User: The target is a DUF370 domain-containing protein from Paenisporosarcina.

Target sequence: MYVVIGKLVVVKYSEILTILDFREIKDEKERDEWLQKSQTQSLVEKPRVKSLVVTPLLTYASPLSPQNIVKKINLISGSIPFK

Starting nanobody, numbered sequentially: QVQLQESGGGLVQAGGSLRLSCAASERISDRYSMGWFRQGPGKEREFAAAINAGGDLTYYADSVKGRFTISRDNDKNTVYLQMNSLKPDDTAVYYCAAARAFKSTIILGKPFYAYWGQGTQVTVSS

Backbone model:
């Protein structure tokens, strides 16, 4: 039920609302606004942030990409072959 | 703005399969993260599956993982939900939803979806 999203920080993956790809946010003002929000917990420094993991209570600035986070969740839940 | 129309619901025996379709009124490739939600009797609308705007990242609720597959056909602006090994607990109204998003971003949370279809009923008999 929990996934590690960097620096030994875990989230309950059923609570994830969105996984934003921080590398696709090009506007520096917007990037800073995300990181400076009071509910944002930065796990790494700005240059290392790859994703924003948004939950109801906190947003985590994570060094993992959205793809890597979803892959980790799939491994935890026991990826079952479709057939 | 974008309008969504689900189809393909119906009555099916447990263990059976259905494929739901969601037609979009405009291009969804690289513009919208798409999702399927469902609402069973007396329950809240819950997340089932999502596909990012780029089409290369999919995510499933634990209750449907391994049985449901979300996919899309960009030429037809249509998103699909292939539902296999259906159980009575899968009985619900299924909703297609869309959220504006960057290509690689995936949207999972109901409040982030601004556009919704009218829903299609899926009934799984025992």
């Amino acid at each position: 039920m929990y996934v590690v999203i960097g620096k030994l920080v875990v989230v309950k993956y059923s609570e994830i609302l969105t996984i934003l790809d921080f590398r696709e946010i090009k506007d520096e003002k917007e990037r800073d606004e995300w990181l400076q929000k009071s509910q944002t917990q930065s796990l790494v420094e700005k240059p290392r942030v790859k994703s924003l993991v948004v939950t109801p209570l906190l947003t985590y600035a994570s060094p993992l990409s959205p793809q890597n986070i979803v892959k980790k969740i799939n491994l935890i839940s026991g990826s079952i072959p479709f057939k | 703005q974008v309008q969504l129309q689900e189809s393909g619901g119906g009555l099916v025996q447990a263990g059976g399969s259905l494929r739901l379709s969601c037609a979009a009124s405009e291009r969804i490739s690289d513009r919208y993260s798409m999702g399927w939600f469902r609402q069973g009797p007396g329950k809240e609308r819950e997340f089932a599956a999502a596909i990012n705007a780029g089409g290369d990242l999919t995510y499933y609720a634990d209750s449907v993982k391994g049985r449901f597959t979300i996919s899309r056909d960009n030429d037809k602006n249509t998103v699909y939900l292939q539902m296999n090994s259906l159980k009575p607990d899968d009985t619900a109204v299924y909703y297609c939803a869309a959220a504006r998003a960057f290509k690689s971003t995936i949207i999972l949370g109901k409040p982030f979806y601004a556009y919704w279809g009218q829903g299609t009923q899926v009934t799984v008999s025992s």

All structures and binding effects here are computed predictions, not measurements.

What does T105V do in the nanobody's CDR3?

Reply: Predicted affinity drops sharply, and the variant cannot be placed reliably. Thr105 rests against target Leu20 and hydrogen-bonds to the backbone of target Asp21. Valine has a similar shape but no hydroxyl, so losing that bond is the likely cause.

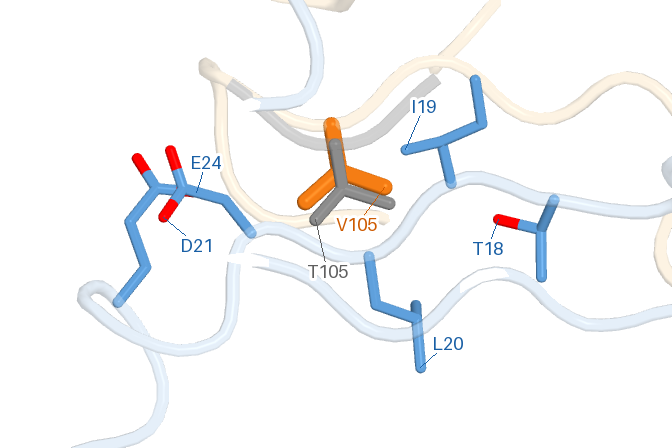
T105V is overlaid on the earlier pose near target Leu20 and Asp21, with the old side chain gray, the new one orange and target residues blue. Here and below, any dashes link polar atoms that lie close in one sampled model; the text follows the consensus of the predictions, so the two can differ.

User: What about T58E in CDR2 with I106T in CDR3?

Reply: Predicted binding is greatly reduced, with no dependable pose. Thr58 only grazes target Val70, whereas Ile106 lies against target Ile19 and forms backbone hydrogen bonds with it and Thr18. Threonine may weaken that hydrophobic contact, though either substitution could be responsible.

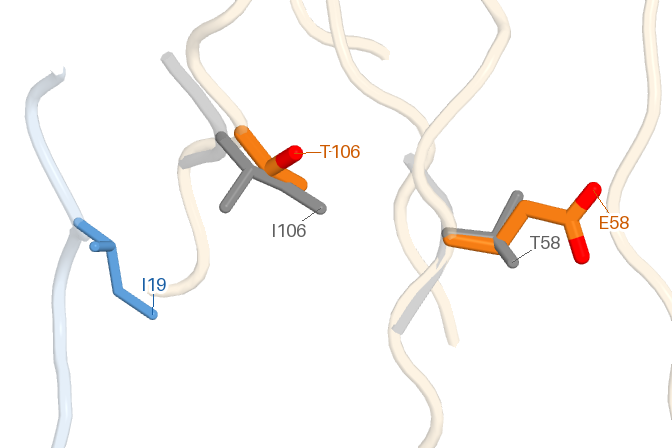
I106T and T58E are overlaid on the earlier pose, with target Ile19.

User: And F102H in CDR3?

Reply: It is predicted to be strongly deleterious. Phe102 leans on target Glu24, and the histidine variant finds no convincing pose. The smaller, more polar ring may pack less well, but the contacts do not settle why.

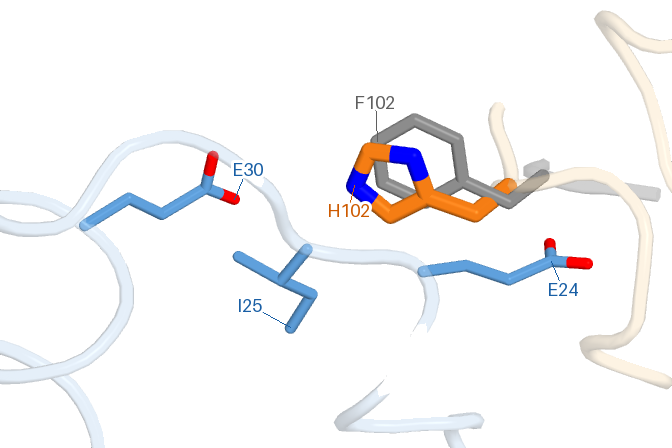
F102H is shown with target Glu24, Ile25 and Glu30.

User: How do T105S and F112G fare together?

Reply: Predicted affinity increases, and this design becomes the reference. Ser105 preserves both the contact with target Leu20 and the bond to Asp21, consistent with the hydroxyl mattering. Gly112 gives up phenylalanine's packing against target Leu17 and Thr18, and Ile106 loses its bond to Thr18. These losses do not explain the gain, and neither substitution can take sole credit.

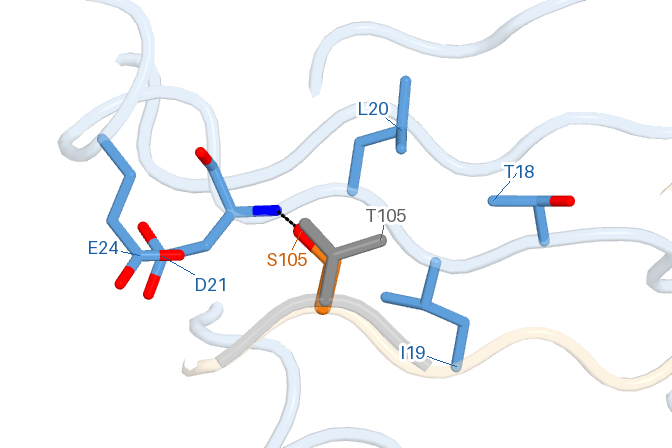
T105S is shown with target Leu20, Asp21 and Glu24.

User: What happens with D56K in CDR2 and I106V?

Reply: Predicted affinity is lower. Lys56 loses aspartate's faint contact with target Gln67. Val106 keeps the backbone pairing with target Ile19 but packs against Val70 instead, while Leu108 picks up Ile19. The shorter side chain or the charge reversal could be the cost.

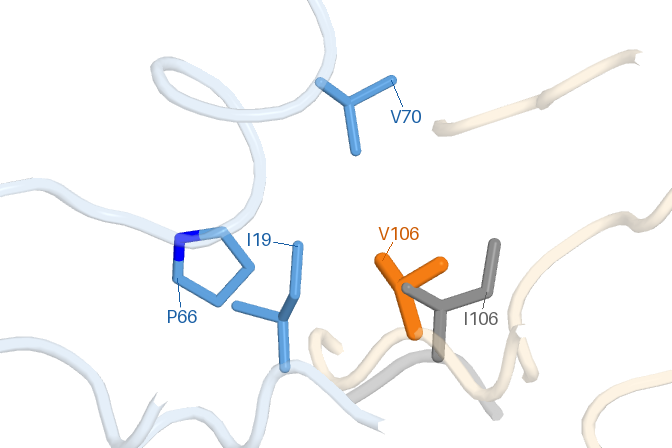
I106V is shown with target Ile19, Pro66 and Val70.

User: What does L57A do in CDR2?

Reply: It is predicted to impair binding severely, leaving the pose uncertain. Leu57 covers Pro66, Gln67 and Val70 on a target helix, and alanine is probably too small to span that patch.

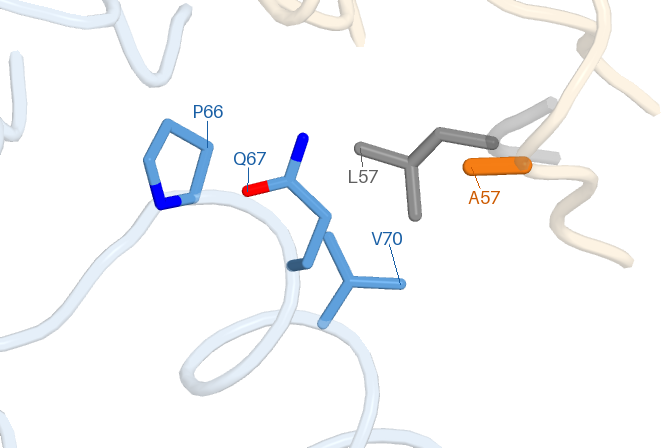
L57A is shown with target Pro66, Gln67 and Val70.

User: And L108I in CDR3?

Reply: Predicted binding is improved, so Ile108 joins the reference. The backbone pairing with target Leu17 persists, while side-chain packing moves from target Ile16 to Ile19. Isoleucine branches close to the backbone and favors extended conformations, which may suit pairing with this target strand.

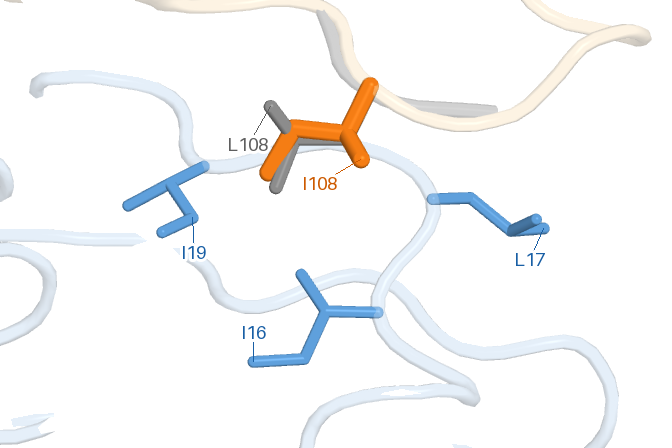
L108I is shown with target Ile16, Leu17 and Ile19.

User: What about G55Y in CDR2?

Reply: It is predicted to be neutral, and the reference stays. Neither residue makes lasting contact with the target. Nanobody Ser104 loses a hydrogen bond to target Glu24, at no evident cost.

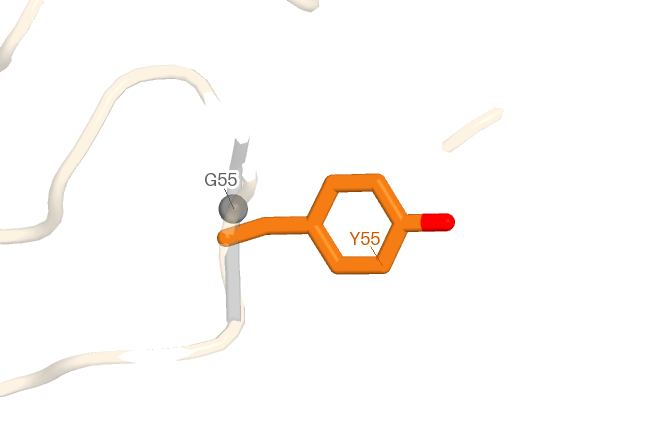
G55Y is shown, with no target residue near enough to draw.

User: The next step pairs Y59H in CDR2 with P111F in CDR3.

Reply: Predicted affinity is much lower. Tyr59 spans target Val70 and Ile73, but histidine reaches only Ile73. Phe111 also loses proline's light touch on target Leu17. Poorer coverage of the hydrophobic helix face is a plausible cause, though the effects are not separated.

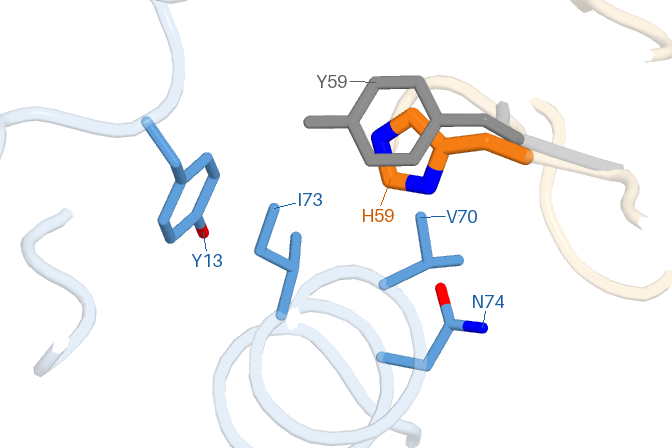
Y59H is shown with target Val70, Ile73 and Asn74.

User: How about L57F with S105N?

Reply: Predicted affinity decreases. Phe57 still meets target Pro66, Gln67 and Val70, and Asn105 retains the contacts with Leu20 and Asp21. However, Ile108 comes away from target Ile19, so the larger side chains may shift the fit.

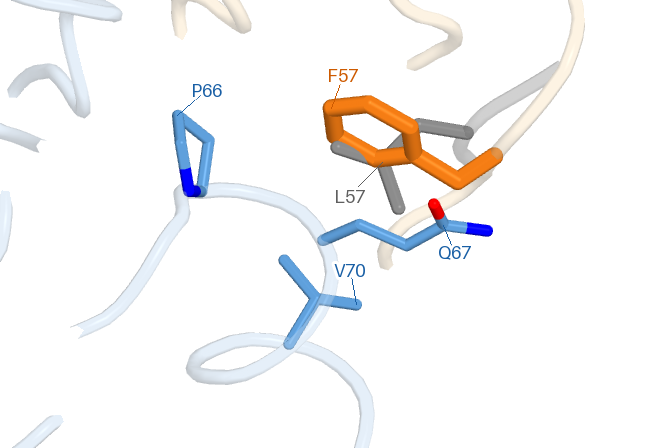
L57F is shown with target Pro66, Gln67 and Val70.

User: And T58D with I108T?

Reply: The pair is predicted to be highly deleterious. Asp58 still brushes target Val70 but no longer Asn74. Thr108 keeps its backbone pairing and adds hydrogen bonds to the backbone of target Ile16 and Leu17, but stops packing against Ile19. Nanobody Tyr59 and Asp62 gain contacts with target Tyr13. The extra bonds may not repay the lost hydrophobic packing, or the new charge may be unfavorable.

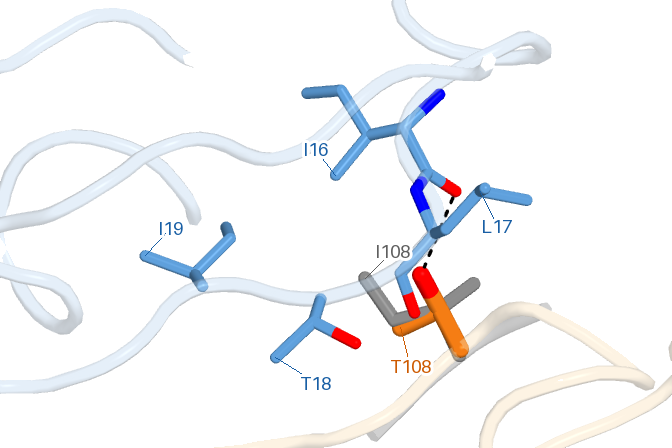
I108T is shown with target Ile16, Leu17 and Ile19.

User: What do F102K and S104G do in CDR3?

Reply: Predicted affinity is higher, and both carry into the reference. Phe102 touches target Glu24 and Ile25, while Lys102 touches only Glu24. Gly104 keeps the backbone bond to Glu24 but loses serine's side-chain bond to it and the packing against target Asp21. Lysine may complement this acidic region, and glycine may ease the loop's turn, but their contributions cannot be told apart.

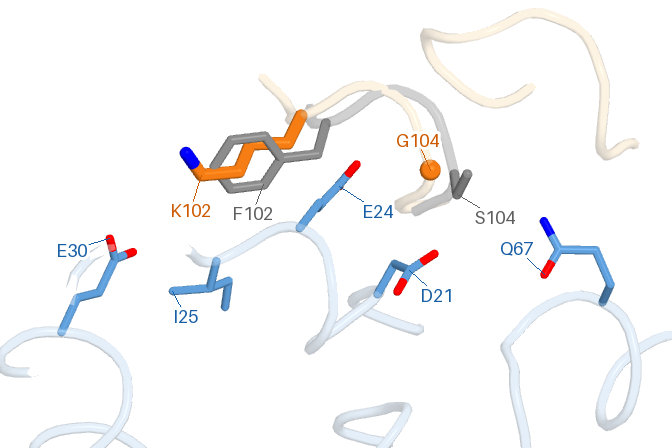
S104G and F102K are shown with target Asp21, Glu24 and Ile25.

User: What about D56Y with I108Y?

Reply: Predicted binding is sharply reduced. Tyr56 loses the marginal contact with target Gln67. Tyr108 keeps the backbone pairing and reaches target Ile16 as well as Ile19, yet Leu57 and Tyr59 both lose target Val70. Added bulk may pry CDR2 from the helix.

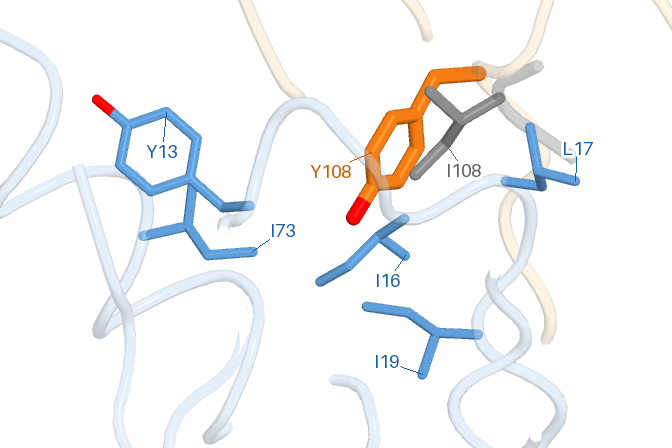
I108Y is shown with target Ile16, Ile19 and Ile73.

User: And Y59R with I106F?

Reply: Together they are predicted to impair binding greatly. Arg59 keeps target Ile73 but trades Val70 for Tyr13. Phe106 retains its backbone pairing, though its side chain moves from target Ile19 to Val70. Lys102 gains a bond to the backbone of target Glu24, while framework Lys65 loses one to target Asn74. Either substitution could disturb the hydrophobic fit.

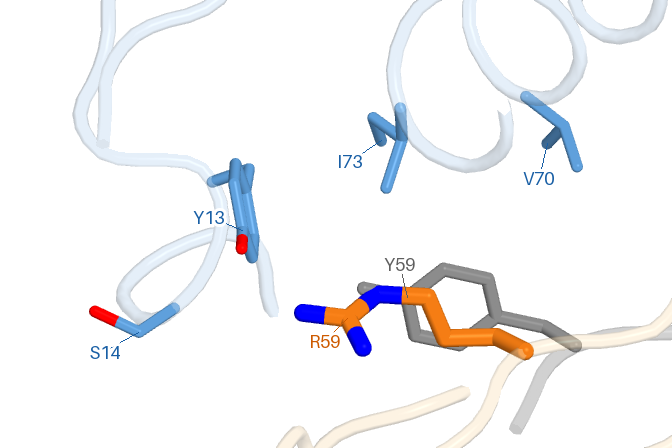
Y59R is shown with target Tyr13, Val70 and Ile73.

User: What does I107R do in CDR3?

Reply: Predicted binding is essentially unchanged, so the reference keeps isoleucine. Both side chains lie against target Thr18, and Ile106 regains its backbone bond to that residue. Arginine's long stem probably supplies similar packing.

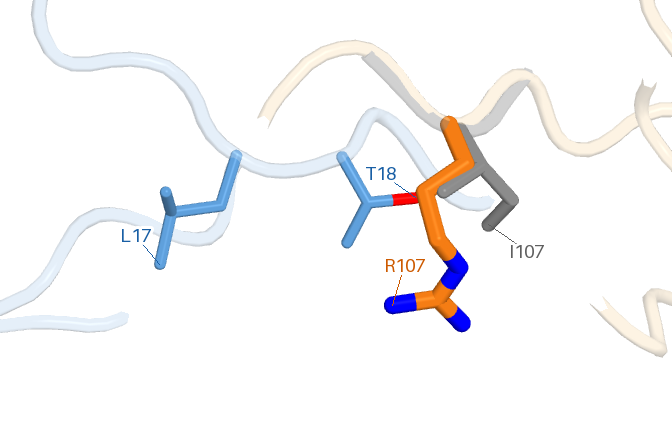
I107R is shown with target Leu17 and Thr18.

User: How does S105D fare with I108L?

Reply: The pair is predicted to be neutral and is not carried forward. Asp105 keeps the contacts with target Leu20 and Asp21 but lacks the bond that Ser105 makes to Glu24 in the reference. Gly104 also loses its bond to Glu24. Leu108 returns from target Ile19 to Ile16, keeping its backbone pairing. Since leucine ranks below isoleucine in an earlier step, opposing effects may cancel here.

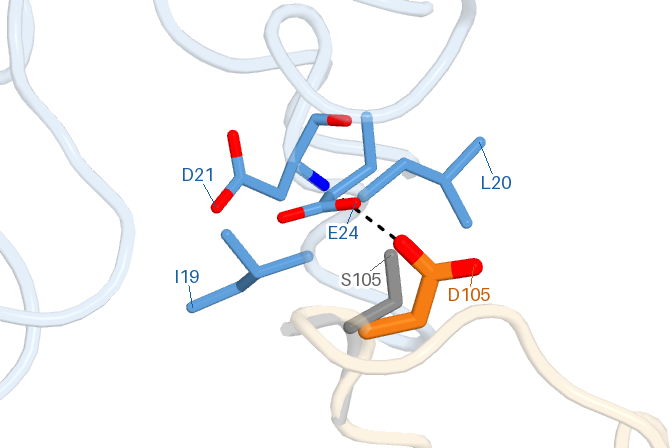
S105D is shown with target Leu20, Asp21 and Glu24.

User: And S105I?

Reply: Predicted affinity falls steeply, and no reliable pose emerges. Isoleucine's side chain cannot make serine's hydrogen bonds to target Asp21 and Glu24. Together with the valine result, this suggests that the position needs a polar group.

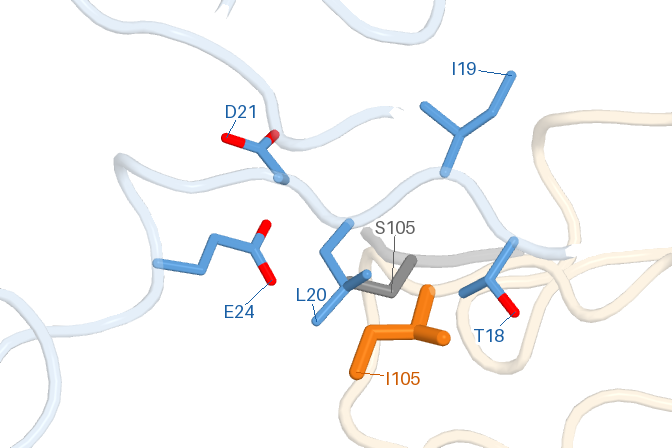
S105I is shown with target Leu20, Asp21 and Glu24.

User: What about D56E with P111K?

Reply: Predicted affinity is far lower. Glu56 skims target Gln67 just as aspartate does, and Lys111 loses proline's slight contact with target Leu17. Such small changes do not explain the drop, although proline may help hold CDR3 in shape.

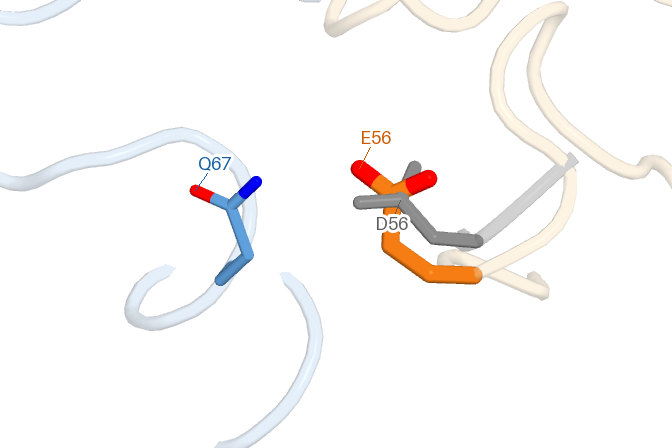
D56E is shown with target Gln67.

User: Which design is best overall?

Reply: The one carrying F102K, S104G, T105S, L108I and F112G. Its predicted affinity is much higher than the starting nanobody's, and its interface is modelled with confidence.

Final sequence: QVQLQESGGGLVQAGGSLRLSCAASERISDRYSMGWFRQGPGKEREFAAAINAGGDLTYYADSVKGRFTISRDNDKNTVYLQMNSLKPDDTAVYYCAAARAKKGSIIIGKPGYAYWGQGTQVTVSS

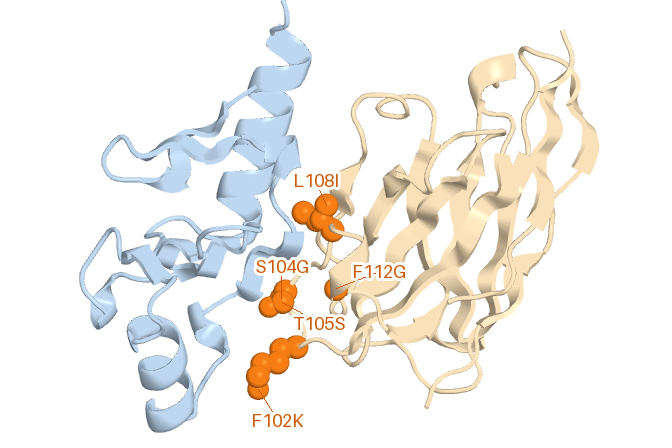
The final complex shows the target in pale blue and the nanobody in pale orange, with side chains that differ from the start as orange spheres.

User: What does this target want from a binder?

Reply: The predictions favor a CDR3 whose backbone pairs with the target strand at Leu17 and Ile19, with isoleucines at nanobody positions 106 and 108 packing against Ile19. Position 105 needs a small polar side chain, such as serine, that bonds to the backbone of target Asp21. Lys102 with Gly104 suits the region around target Glu24.

On the target helix, the predictions favor nanobody Leu57 and Tyr59 covering Pro66, Gln67, Val70 and Ile73. Framework Asp62 adds a hydrogen bond to target Tyr13, and Lys65 bonds to target Asn74 and Ser77. Nanobody positions 55 and 107 each tolerate a larger side chain, and the ring at 112 appears dispensable.

Avoid hydrophobic side chains at 105, alanine at 57 and histidine at 102. Replacing Tyr59, Ile106 or Pro111, or putting a polar or aromatic residue at 108, also looks unfavorable, though that evidence comes only from paired substitutions.